Substitutions in a nanobody modelled against a Dietzia timorensis PAS domain-containing protein

The starting design was a 126-residue nanobody (VHH), set against a helix and the neighbouring loop and strand of a PAS domain-containing protein from Dietzia timorensis. All structures here were computed, and every effect on binding is a prediction, not a measurement.

Target sequence: MPMVVFNHQGVIIDVNDAFADVLGRLRGDLLGIPGRDLGFVNVESKLDDALLWLFAGVTESLSVCCQLTSGEGLPVWTEMHMSVSIGRDHSEVLAIVQDRTDEMWDSGSSRDFGS

Starting nanobody: QVQLVESGGGLVQAGGSLRLSCAASGNLGGKIAVGWYRQTPGSQRELVATIWRSRGNYAGNTNYVDSVKGRFTISGDNAKNTVYLQMSSLKPEDTAVYYCNLQRLDDRTRTLYSYWGQGTQVTVSS

This is the structural model for those sequences.
């Protein structure tokens, strides 16, 4: 199950092998970068918006569809299920990531990922 | 599903005022955050001000970037589904295209949606 953890600054502080495999990227290259740097379309960061809602305390959990970038520069269509969790020192956000790329290919639609 | 129309931009002299409007239509259920962003050529869009709609109104939940604090006021009118940016004491550095962004959290599915307007030009002459 692909998982990633963000701190209150939106920086990746943990990933599992399943998430690294979804992106075809090394764990060491993912740790310490802002989550917005994973996006395929940098101008509109749905991930930053989701983190803002969670850390502002407006909701304890949400789902958002994000188009991420693989290590080869290709789009990876994901649905992120994000929740606030208690970390070592501060609240953190745990994201469970579902790869939806095959479903987006089959539908030919980008309704939740497009602008 | 949601459409946003910005208006109120234009040319104004330094020290002047403008009021931007962002009229929203479509599915406005759930919790809503509306933000004004601005962009100059060659730069990324930057956040200017945000307002949250909770308990059916826009009262009391605003944030501003430091460069506009005390000069800009964001507000909302639930009956008209419209958010305003009142800009006062305008400076040439406020010149930009201003964009409205609406984010909606669906209460049932907890899905976060985001929508953008087309933008409105603000030009402040010295």
């Amino acid at each position: 199950m692909p998982m990633v953890v963000f701190n209150h600054q939106g920086v990746i502080i943990d990933v599992n092998d399943a998430f690294a495999d979804v992106l075809g990227r090394l764990r060491g290259d993912l740790l310490g970068i802002p989550g917005r740097d994973l996006g395929f379309v940098n101008v509109e960061s749905k991930l930053d918006d989701a983190l803002l809602w969670l850390f502002a305390g407006v909701t304890e959990s949400l789902s958002v569809c994000c188009q991420l970038t693989s290590g080869e520069g290709l789009p990876v269509w994901t649905e992120m299920h994000m929740s606030v969790s208690i970390g070592r020192d501060h609240s953190e956000v745990l994201a469970i990531v579902q790869d939806r790329t095959d479903e987006m290919w089959d539908s030919g639609s980008s309704r939740d990922f497009g602008s | 599903q949601v459409q946003l129309v910005e208006s109120g931009g234009g040319l104004v002299q330094a020290g002047g005022s403008l009021r931007l409007s962002c009229a929203a239509s479509g599915n406005l259920g759930g919790k809503i955050a509306v933000g004004w962003y601005r962009q100059t050529p060659g730069s990324q869009r930057e956040l200017v001000a945000t307002i949250w709609r909770s308990r059916g109104n826009y009262a009391g939940n605003t944030n501003y970037v430091d460069s506009v604090k005390g000069r800009f006021t964001i507000s909302g009118d639930n009956a008209k589904n419209t958010v305003y940016l009142q800009m006062s004491s305008l400076k040439p550095e406020d010149t930009a295209v201003y964009y409205c962004n609406l984010q909606r959290l669906d209460d049932r599915t907890r899905t976060l949606y985001s929508y953008w307007g087309q933008g409105t030009q603000v030009t402040v002459s010295s």

Residues were numbered sequentially along each chain, with no antibody scheme. The interface centred on Trp53 of the target helix, which was surrounded by binder Lys31 and Ala33 (CDR1), Trp52 (CDR2), and Gln103, Leu105 and Leu112 (CDR3). The CDR3 backbone also paired with the target strand at Ser63, and binder framework Trp116 rested on target Glu44. Each mutant was built on, and compared with, the best design so far, called the parent.

Mutant 1. Y113F removed the hydroxyl from a CDR3 tyrosine that only grazed target Asp112. The predicted interaction kept about the strength of the parent's, and the substitution was not carried forward. Binder Phe113 made no lasting contact with the target, so the hydroxyl appeared to contribute little.

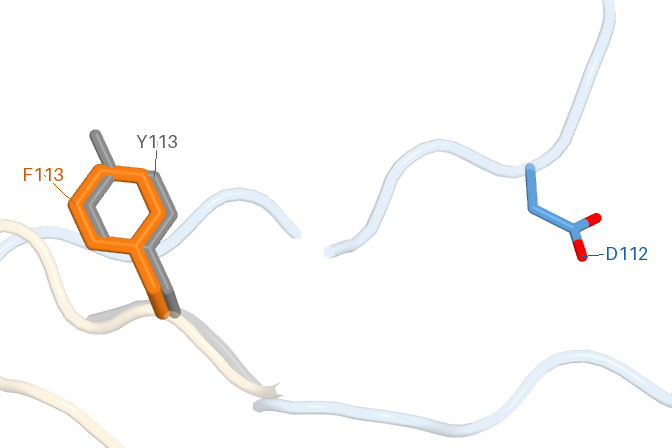
Y113F near target Asp112, with the old side chain in gray, the new one in orange and the target residue in blue. Each close-up shows one of several predicted models, with close polar atoms joined by dashes; a bond that most other predictions lack is treated as absent in the text.

Mutant 2. Y113R/S114D placed opposite charges side by side in CDR3, where Tyr113 had brushed target Asp112 and Ser114 had brushed target Asp49. Modelled binding showed a loss relative to the parent, which stayed unchanged. Binder Arg113 found no steady partner, while Asp114 formed a salt bridge with target Lys46. Binder Trp52 picked up target Leu52, and binder Leu112 lost its packing against target Asp49. The salt bridge may have been outweighed by a carboxylate placed near Asp49 or by the loss of the ring at binder position 113.

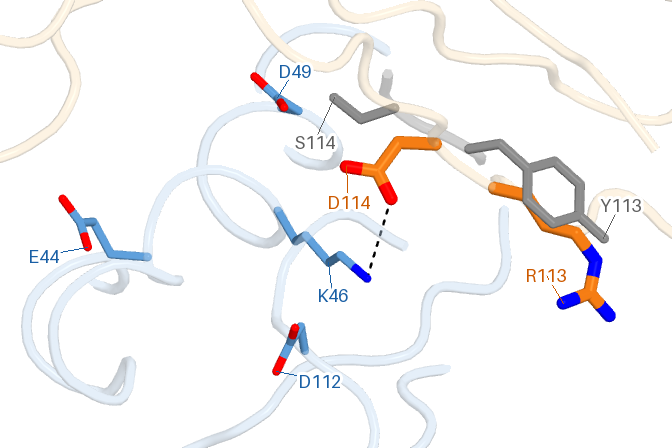
Y113R/S114D with target Glu44, Lys46, Asp49 and Asp112.

Mutant 3. L112V shortened a CDR3 side chain that lay against Asp49, Ala50 and Trp53 of the target helix, at a position whose backbone bonded to that of target Ser63. With this substitution, binding was expected to be far poorer, and it was dropped. The nanobody could no longer be placed reliably on the target. Valine is shorter and branches next to the backbone, so it probably could not reach the helix from the paired strand.

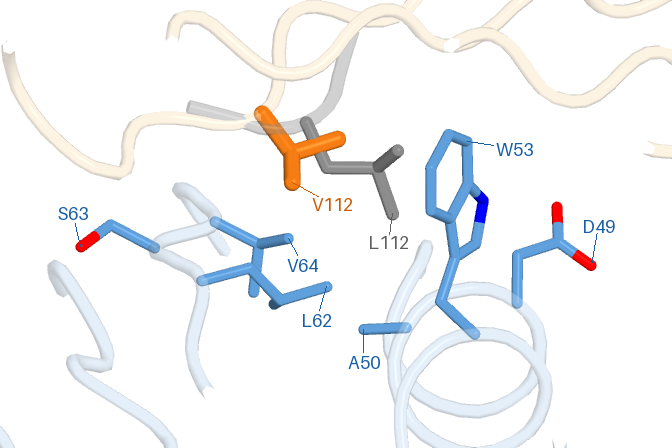
L112V among target Asp49, Ala50, Trp53, Leu62, Ser63 and Val64.

Mutant 4. W52R/L105Y changed CDR2 Trp52, which touched target Trp53 and Val58, and CDR3 Leu105, which touched target Trp53 and Thr59. The computed interaction lost a great deal of strength against the parent, and neither substitution was kept. No dependable binding arrangement emerged. A new charge and a bulkier ring may have disrupted the nonpolar packing around target Trp53, but this pair could not show which mattered more.

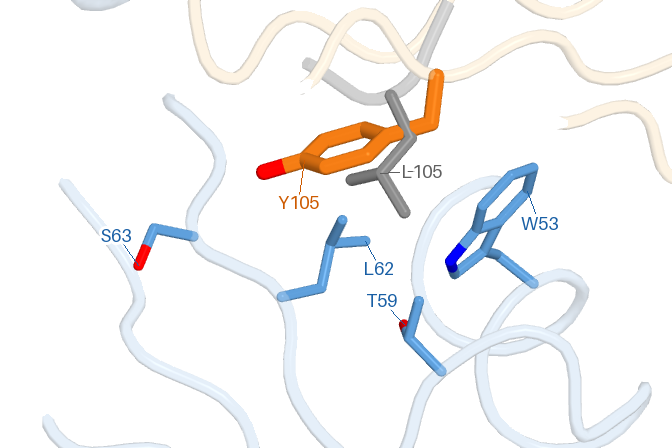
L105Y with target Trp53, Thr59, Leu62 and Ser63.

Mutant 5. W52F/R110N reduced the CDR2 ring lying on target Trp53 and Val58, and replaced CDR3 Arg110, which hydrogen-bonded to target Thr59 and paired its backbone with Ser63. Predicted binding came out about level with the parent, which was retained. Binder Phe52 kept both contacts and added target Ala56. Binder Asn110 exchanged the Thr59 bond for bonds to the side chain and backbone of target Ser61, with the Ser63 pairing intact. Either both substitutions were neutral or their effects cancelled.

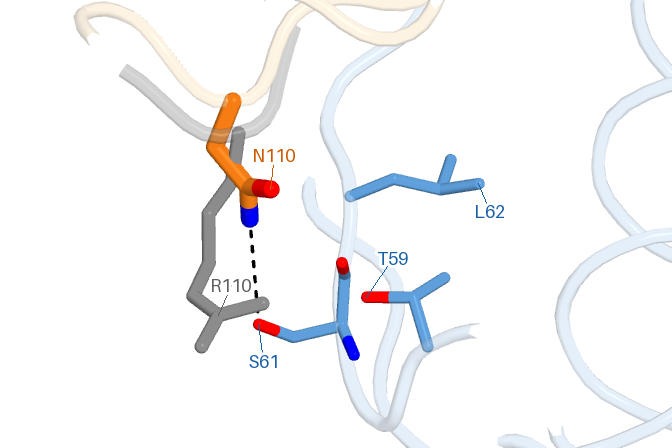
R110N, from W52F/R110N, with target Thr59, Ser61 and Leu62.

Mutant 6. R110N was made alone, again removing the arginine that reached target Thr59. With this change, binding was predicted to be better, and the mutant became the parent. Binder Asn110 again bonded to the side chain and backbone of target Ser61 and kept the pairing with Ser63. A short amide that both donates and accepts hydrogen bonds seemed well suited to a strand lying so close. By comparison, W52F had probably offset this benefit in mutant 5.

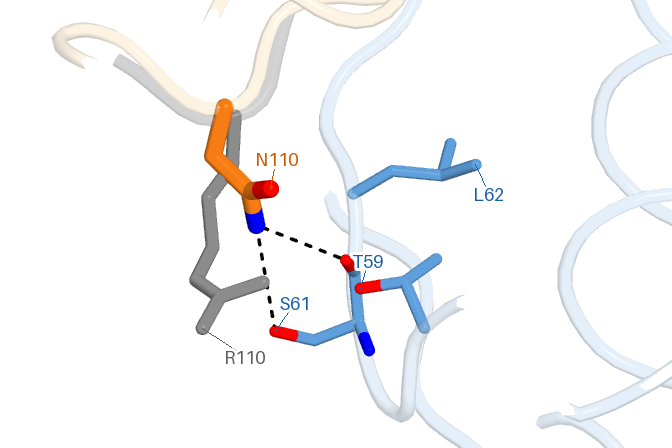
R110N alone, with target Thr59, Ser61 and Leu62.

Mutant 7. T50I/L112F altered CDR2 Thr50, which had no persistent target contact, and CDR3 Leu112, which sat on target Asp49, Ala50 and Trp53. The modelled interaction gained strength over the parent, and both substitutions were carried forward. Binder Phe112 kept the leucine's contacts and backbone bond and extended to target Lys46, Leu62 and Val64, whereas Ile50 had no steady partner in this model. Binder framework Tyr37 gained a hydrogen bond to target Asp49. Binder Lys31 lost contact with target Val58, and binder Trp116 lost a hydrogen bond to target Glu44. The larger ring filling the space between helix and strand was the likelier source of the gain, although neither substitution was tested alone.

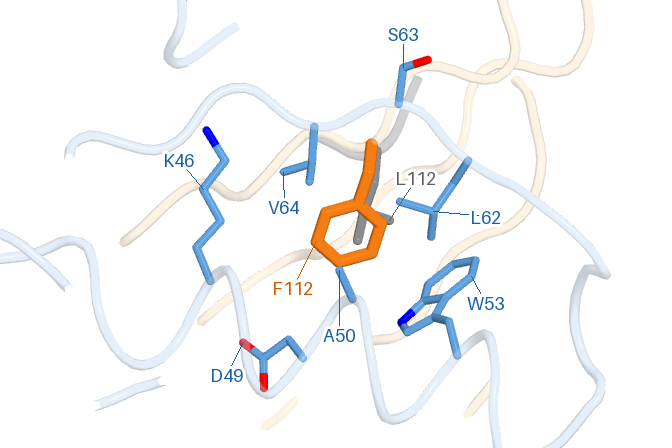
L112F among target Lys46, Asp49, Ala50, Trp53, Leu62, Ser63 and Val64.

Mutant 8. N110R/S114I restored arginine in place of the CDR3 asparagine bonded to target Ser61, and enlarged CDR3 Ser114, which now lay against target Lys46. The result for computed binding was a large loss relative to the parent, and the pair was discarded. Binder Arg110 bonded to target Thr59 and Ser61, and Ile114 met target Lys46 and Asp49, but binder Phe112 lost its contact with Lys46. Undoing R110N probably explained part of the loss. A branched hydrocarbon beside two charged target residues may have added to it.

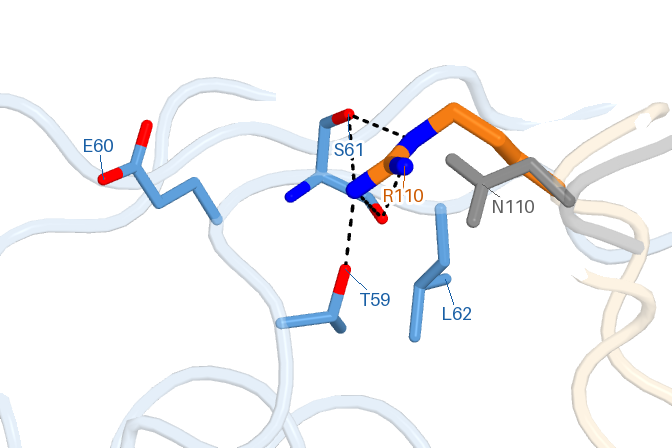
N110R with target Thr59, Glu60, Ser61 and Leu62.

Mutant 9. Y113T replaced the CDR3 tyrosine, which in this parent made only glancing contact with target Ser115. With threonine there, binding was expected to be much poorer, and the parent stood. The model gave no trustworthy placement, which the tyrosine's slight contact did not explain. Since phenylalanine had been tolerated, the ring might have helped hold CDR3 in shape.

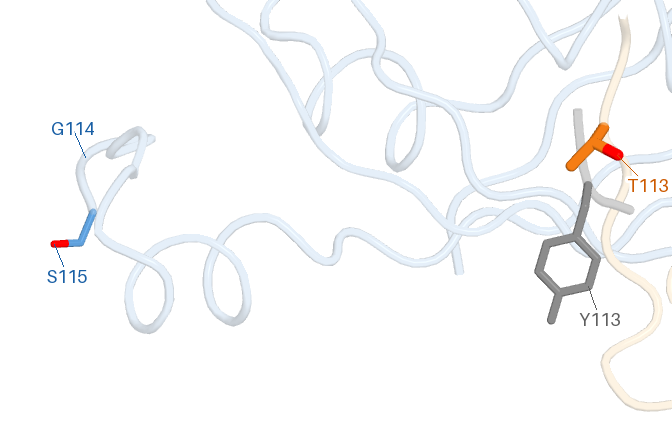
Y113T near target Gly114 and Ser115.

Mutant 10. T111Q/Y115F changed two CDR3 residues: Thr111, which scarcely reached target Ser63, and Tyr115, which rested on target Ser115. The predicted interaction was stronger than the parent's, and this mutant took its place. Binder Gln111 lay against target Ser63 and hydrogen-bonded to its backbone. Binder Phe115 stayed on target Ser115, and binder Ser114 gained a backbone-to-backbone bond with that same residue. The longer glutamine plausibly reinforced the strand pairing, but the gain could not be assigned to either substitution.

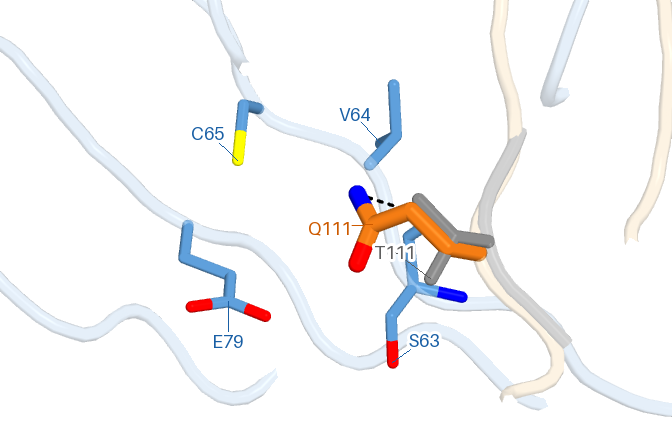
T111Q with target Ser63, Val64, Cys65 and Glu79.

Mutant 11. W52R was made alone, at a CDR2 tryptophan that now touched target Leu52, Trp53 and Val58. Modelled binding showed rough parity with the parent, so tryptophan stayed. Binder Arg52 only skimmed target Val58, binder Lys31 regained its contact with that valine, and binder Tyr37 lost its bond to target Asp49. The tryptophan's packing therefore seemed dispensable in this parent. That cast suspicion on L105Y in mutant 4, though the intervening substitutions might instead have made arginine easier to tolerate.

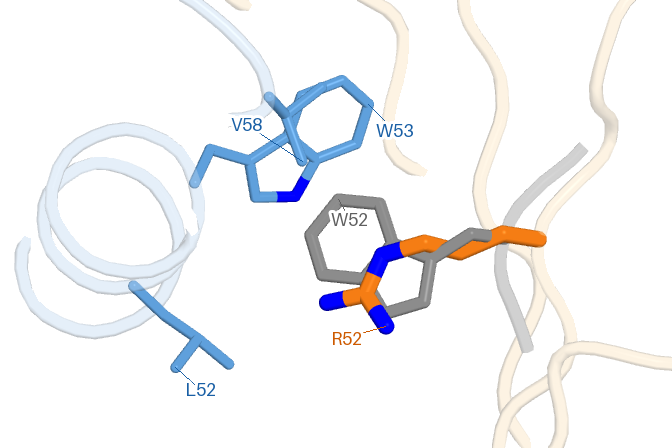
W52R with target Leu52, Trp53 and Val58.

Mutant 12. F112S/Y113L removed two adjacent CDR3 rings: Phe112, which spanned the target helix and strand, and Tyr113, which grazed target Ser115. With both replaced, binding was predicted to be far poorer, and neither change was kept. No credible complex was obtained. A small polar serine presumably left the space beside target Trp53 unfilled, echoing L112V, and losing the second ring may also have hurt, as with Y113T.

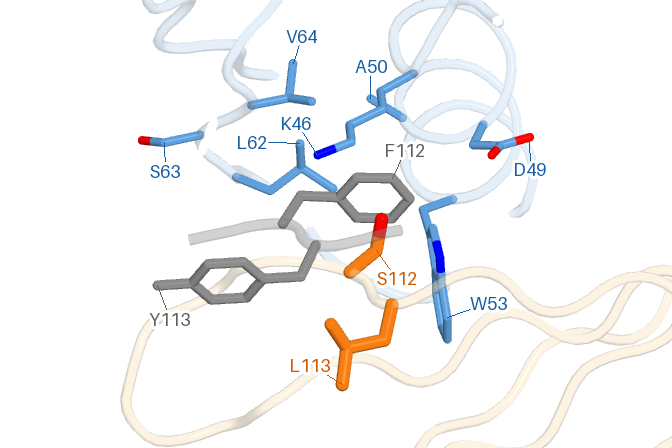
F112S/Y113L with target Lys46, Asp49, Ala50, Trp53, Leu62, Ser63 and Val64.

Mutant 13. N110R/F112L returned two CDR3 positions to their starting residues, removing the amide bonded to target Ser61 and the ring lodged between helix and strand. The computed interaction lost strength against the parent, which was retained. Binder Arg110 bonded to target Thr59 and the Ser61 backbone, while the packing of Leu112 covered only target Ala50 and Trp53. Binder Ser114 lost its bond to target Ser115, and Phe115 lost its packing there. New contacts from binder Trp52 to target Ala56 and from binder Trp116 to target Glu44 apparently did not compensate, in keeping with mutants 6 and 7.

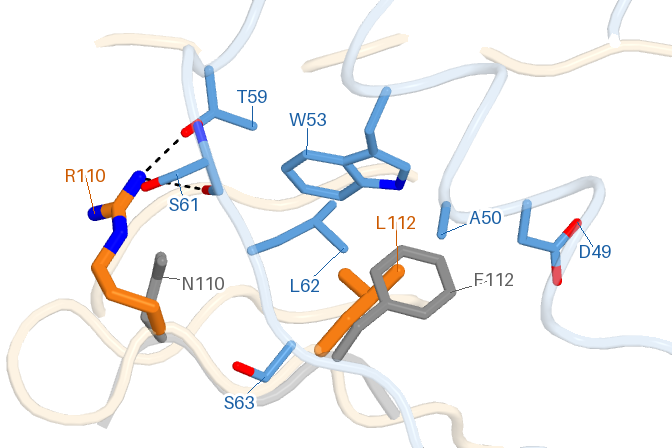
N110R/F112L with target Asp49, Ala50, Trp53, Thr59, Ser61, Leu62 and Ser63.

Mutant 14. A33S added a hydroxyl to the CDR1 alanine lying against target Trp53. Predicted binding showed a loss relative to the parent, and alanine stayed. Binder Ser33 kept the contact and added a hydrogen bond to Trp53. Binder Leu105 gained target Leu62, while binder Ser114 lost target Lys46. The new bond may not have repaid the cost of stripping water from a hydroxyl in a largely nonpolar spot.

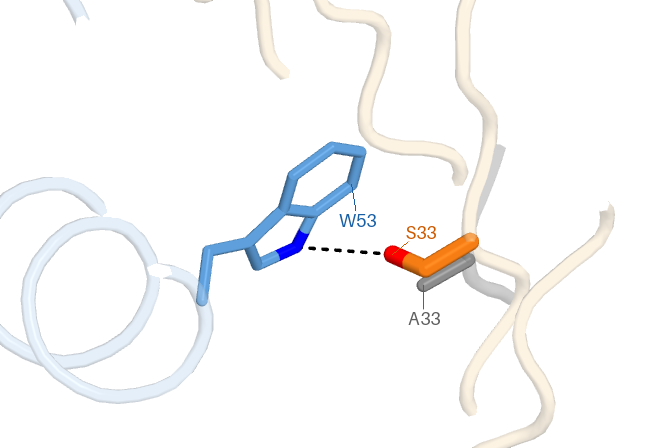
A33S beside target Trp53.

Mutant 15. Q103Y/N110Y put tyrosines at two CDR3 positions. Gln103 had both packed against and hydrogen-bonded to target Asp49 and Trp53, and Asn110 had bonded to target Ser61 and Ser63. With this pair, binding was expected to be far poorer, and it was rejected. The nanobody adopted a different pose, with Tyr103 on target Phe55 and Ala56 and Tyr110 on target Pro34 and Arg36. The bulky rings probably could not reproduce the close hydrogen bonding of the amides, though their separate effects were unknown.

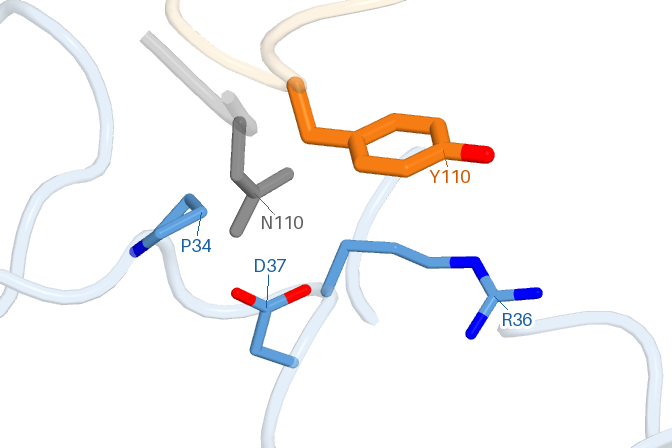
N110Y with target Pro34, Arg36 and Asp37, the parent binder overlaid on the new pose.

The best design overall was mutant 10, which carried T50I/R110N/T111Q/L112F/Y115F. It was predicted to bind far better than the starting design, and its interface was modelled with confidence. In the final model, binder Ile50 also touched target Leu52.

Final nanobody: QVQLVESGGGLVQAGGSLRLSCAASGNLGGKIAVGWYRQTPGSQRELVAIIWRSRGNYAGNTNYVDSVKGRFTISGDNAKNTVYLQMSSLKPEDTAVYYCNLQRLDDRTNQFYSFWGQGTQVTVSS

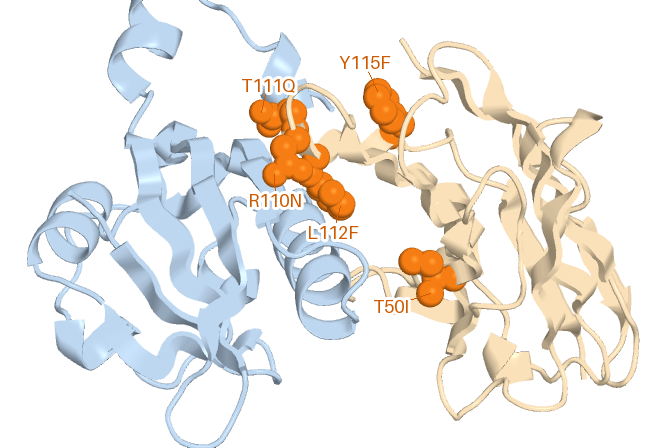
The final complex, with the target in pale blue, the binder in pale orange and the side chains that differ from the start as orange spheres.

The predictions favored a binder that enclosed target Trp53 while pairing its CDR3 backbone with the strand at target Ser63. Binder position 112 joined these two features and called for a large hydrophobic side chain, with phenylalanine in the best designs. Amides suited the polar sites: binder Asn110 at target Ser61, binder Gln103 at target Asp49 and Trp53, and binder Gln111 at target Ser63, though only Asn110 was tested in isolation. The predictions also favored a small nonpolar residue at binder position 33 and an aromatic ring at 113, despite that ring's scant contact. Binder Leu105 stayed against target Trp53 in every parent, while binder position 52 appeared more forgiving.

On the binder, the predictions argued against shrinking position 112, removing the ring at 113 or adding a hydroxyl at 33. From paired substitutions only, they also disfavored tyrosine at 103, 105 or 110, and aspartate or isoleucine at 114. An added salt bridge or hydrogen bond was not enough by itself: the favored designs combined polar bonds along the target strand with close nonpolar packing around target Trp53.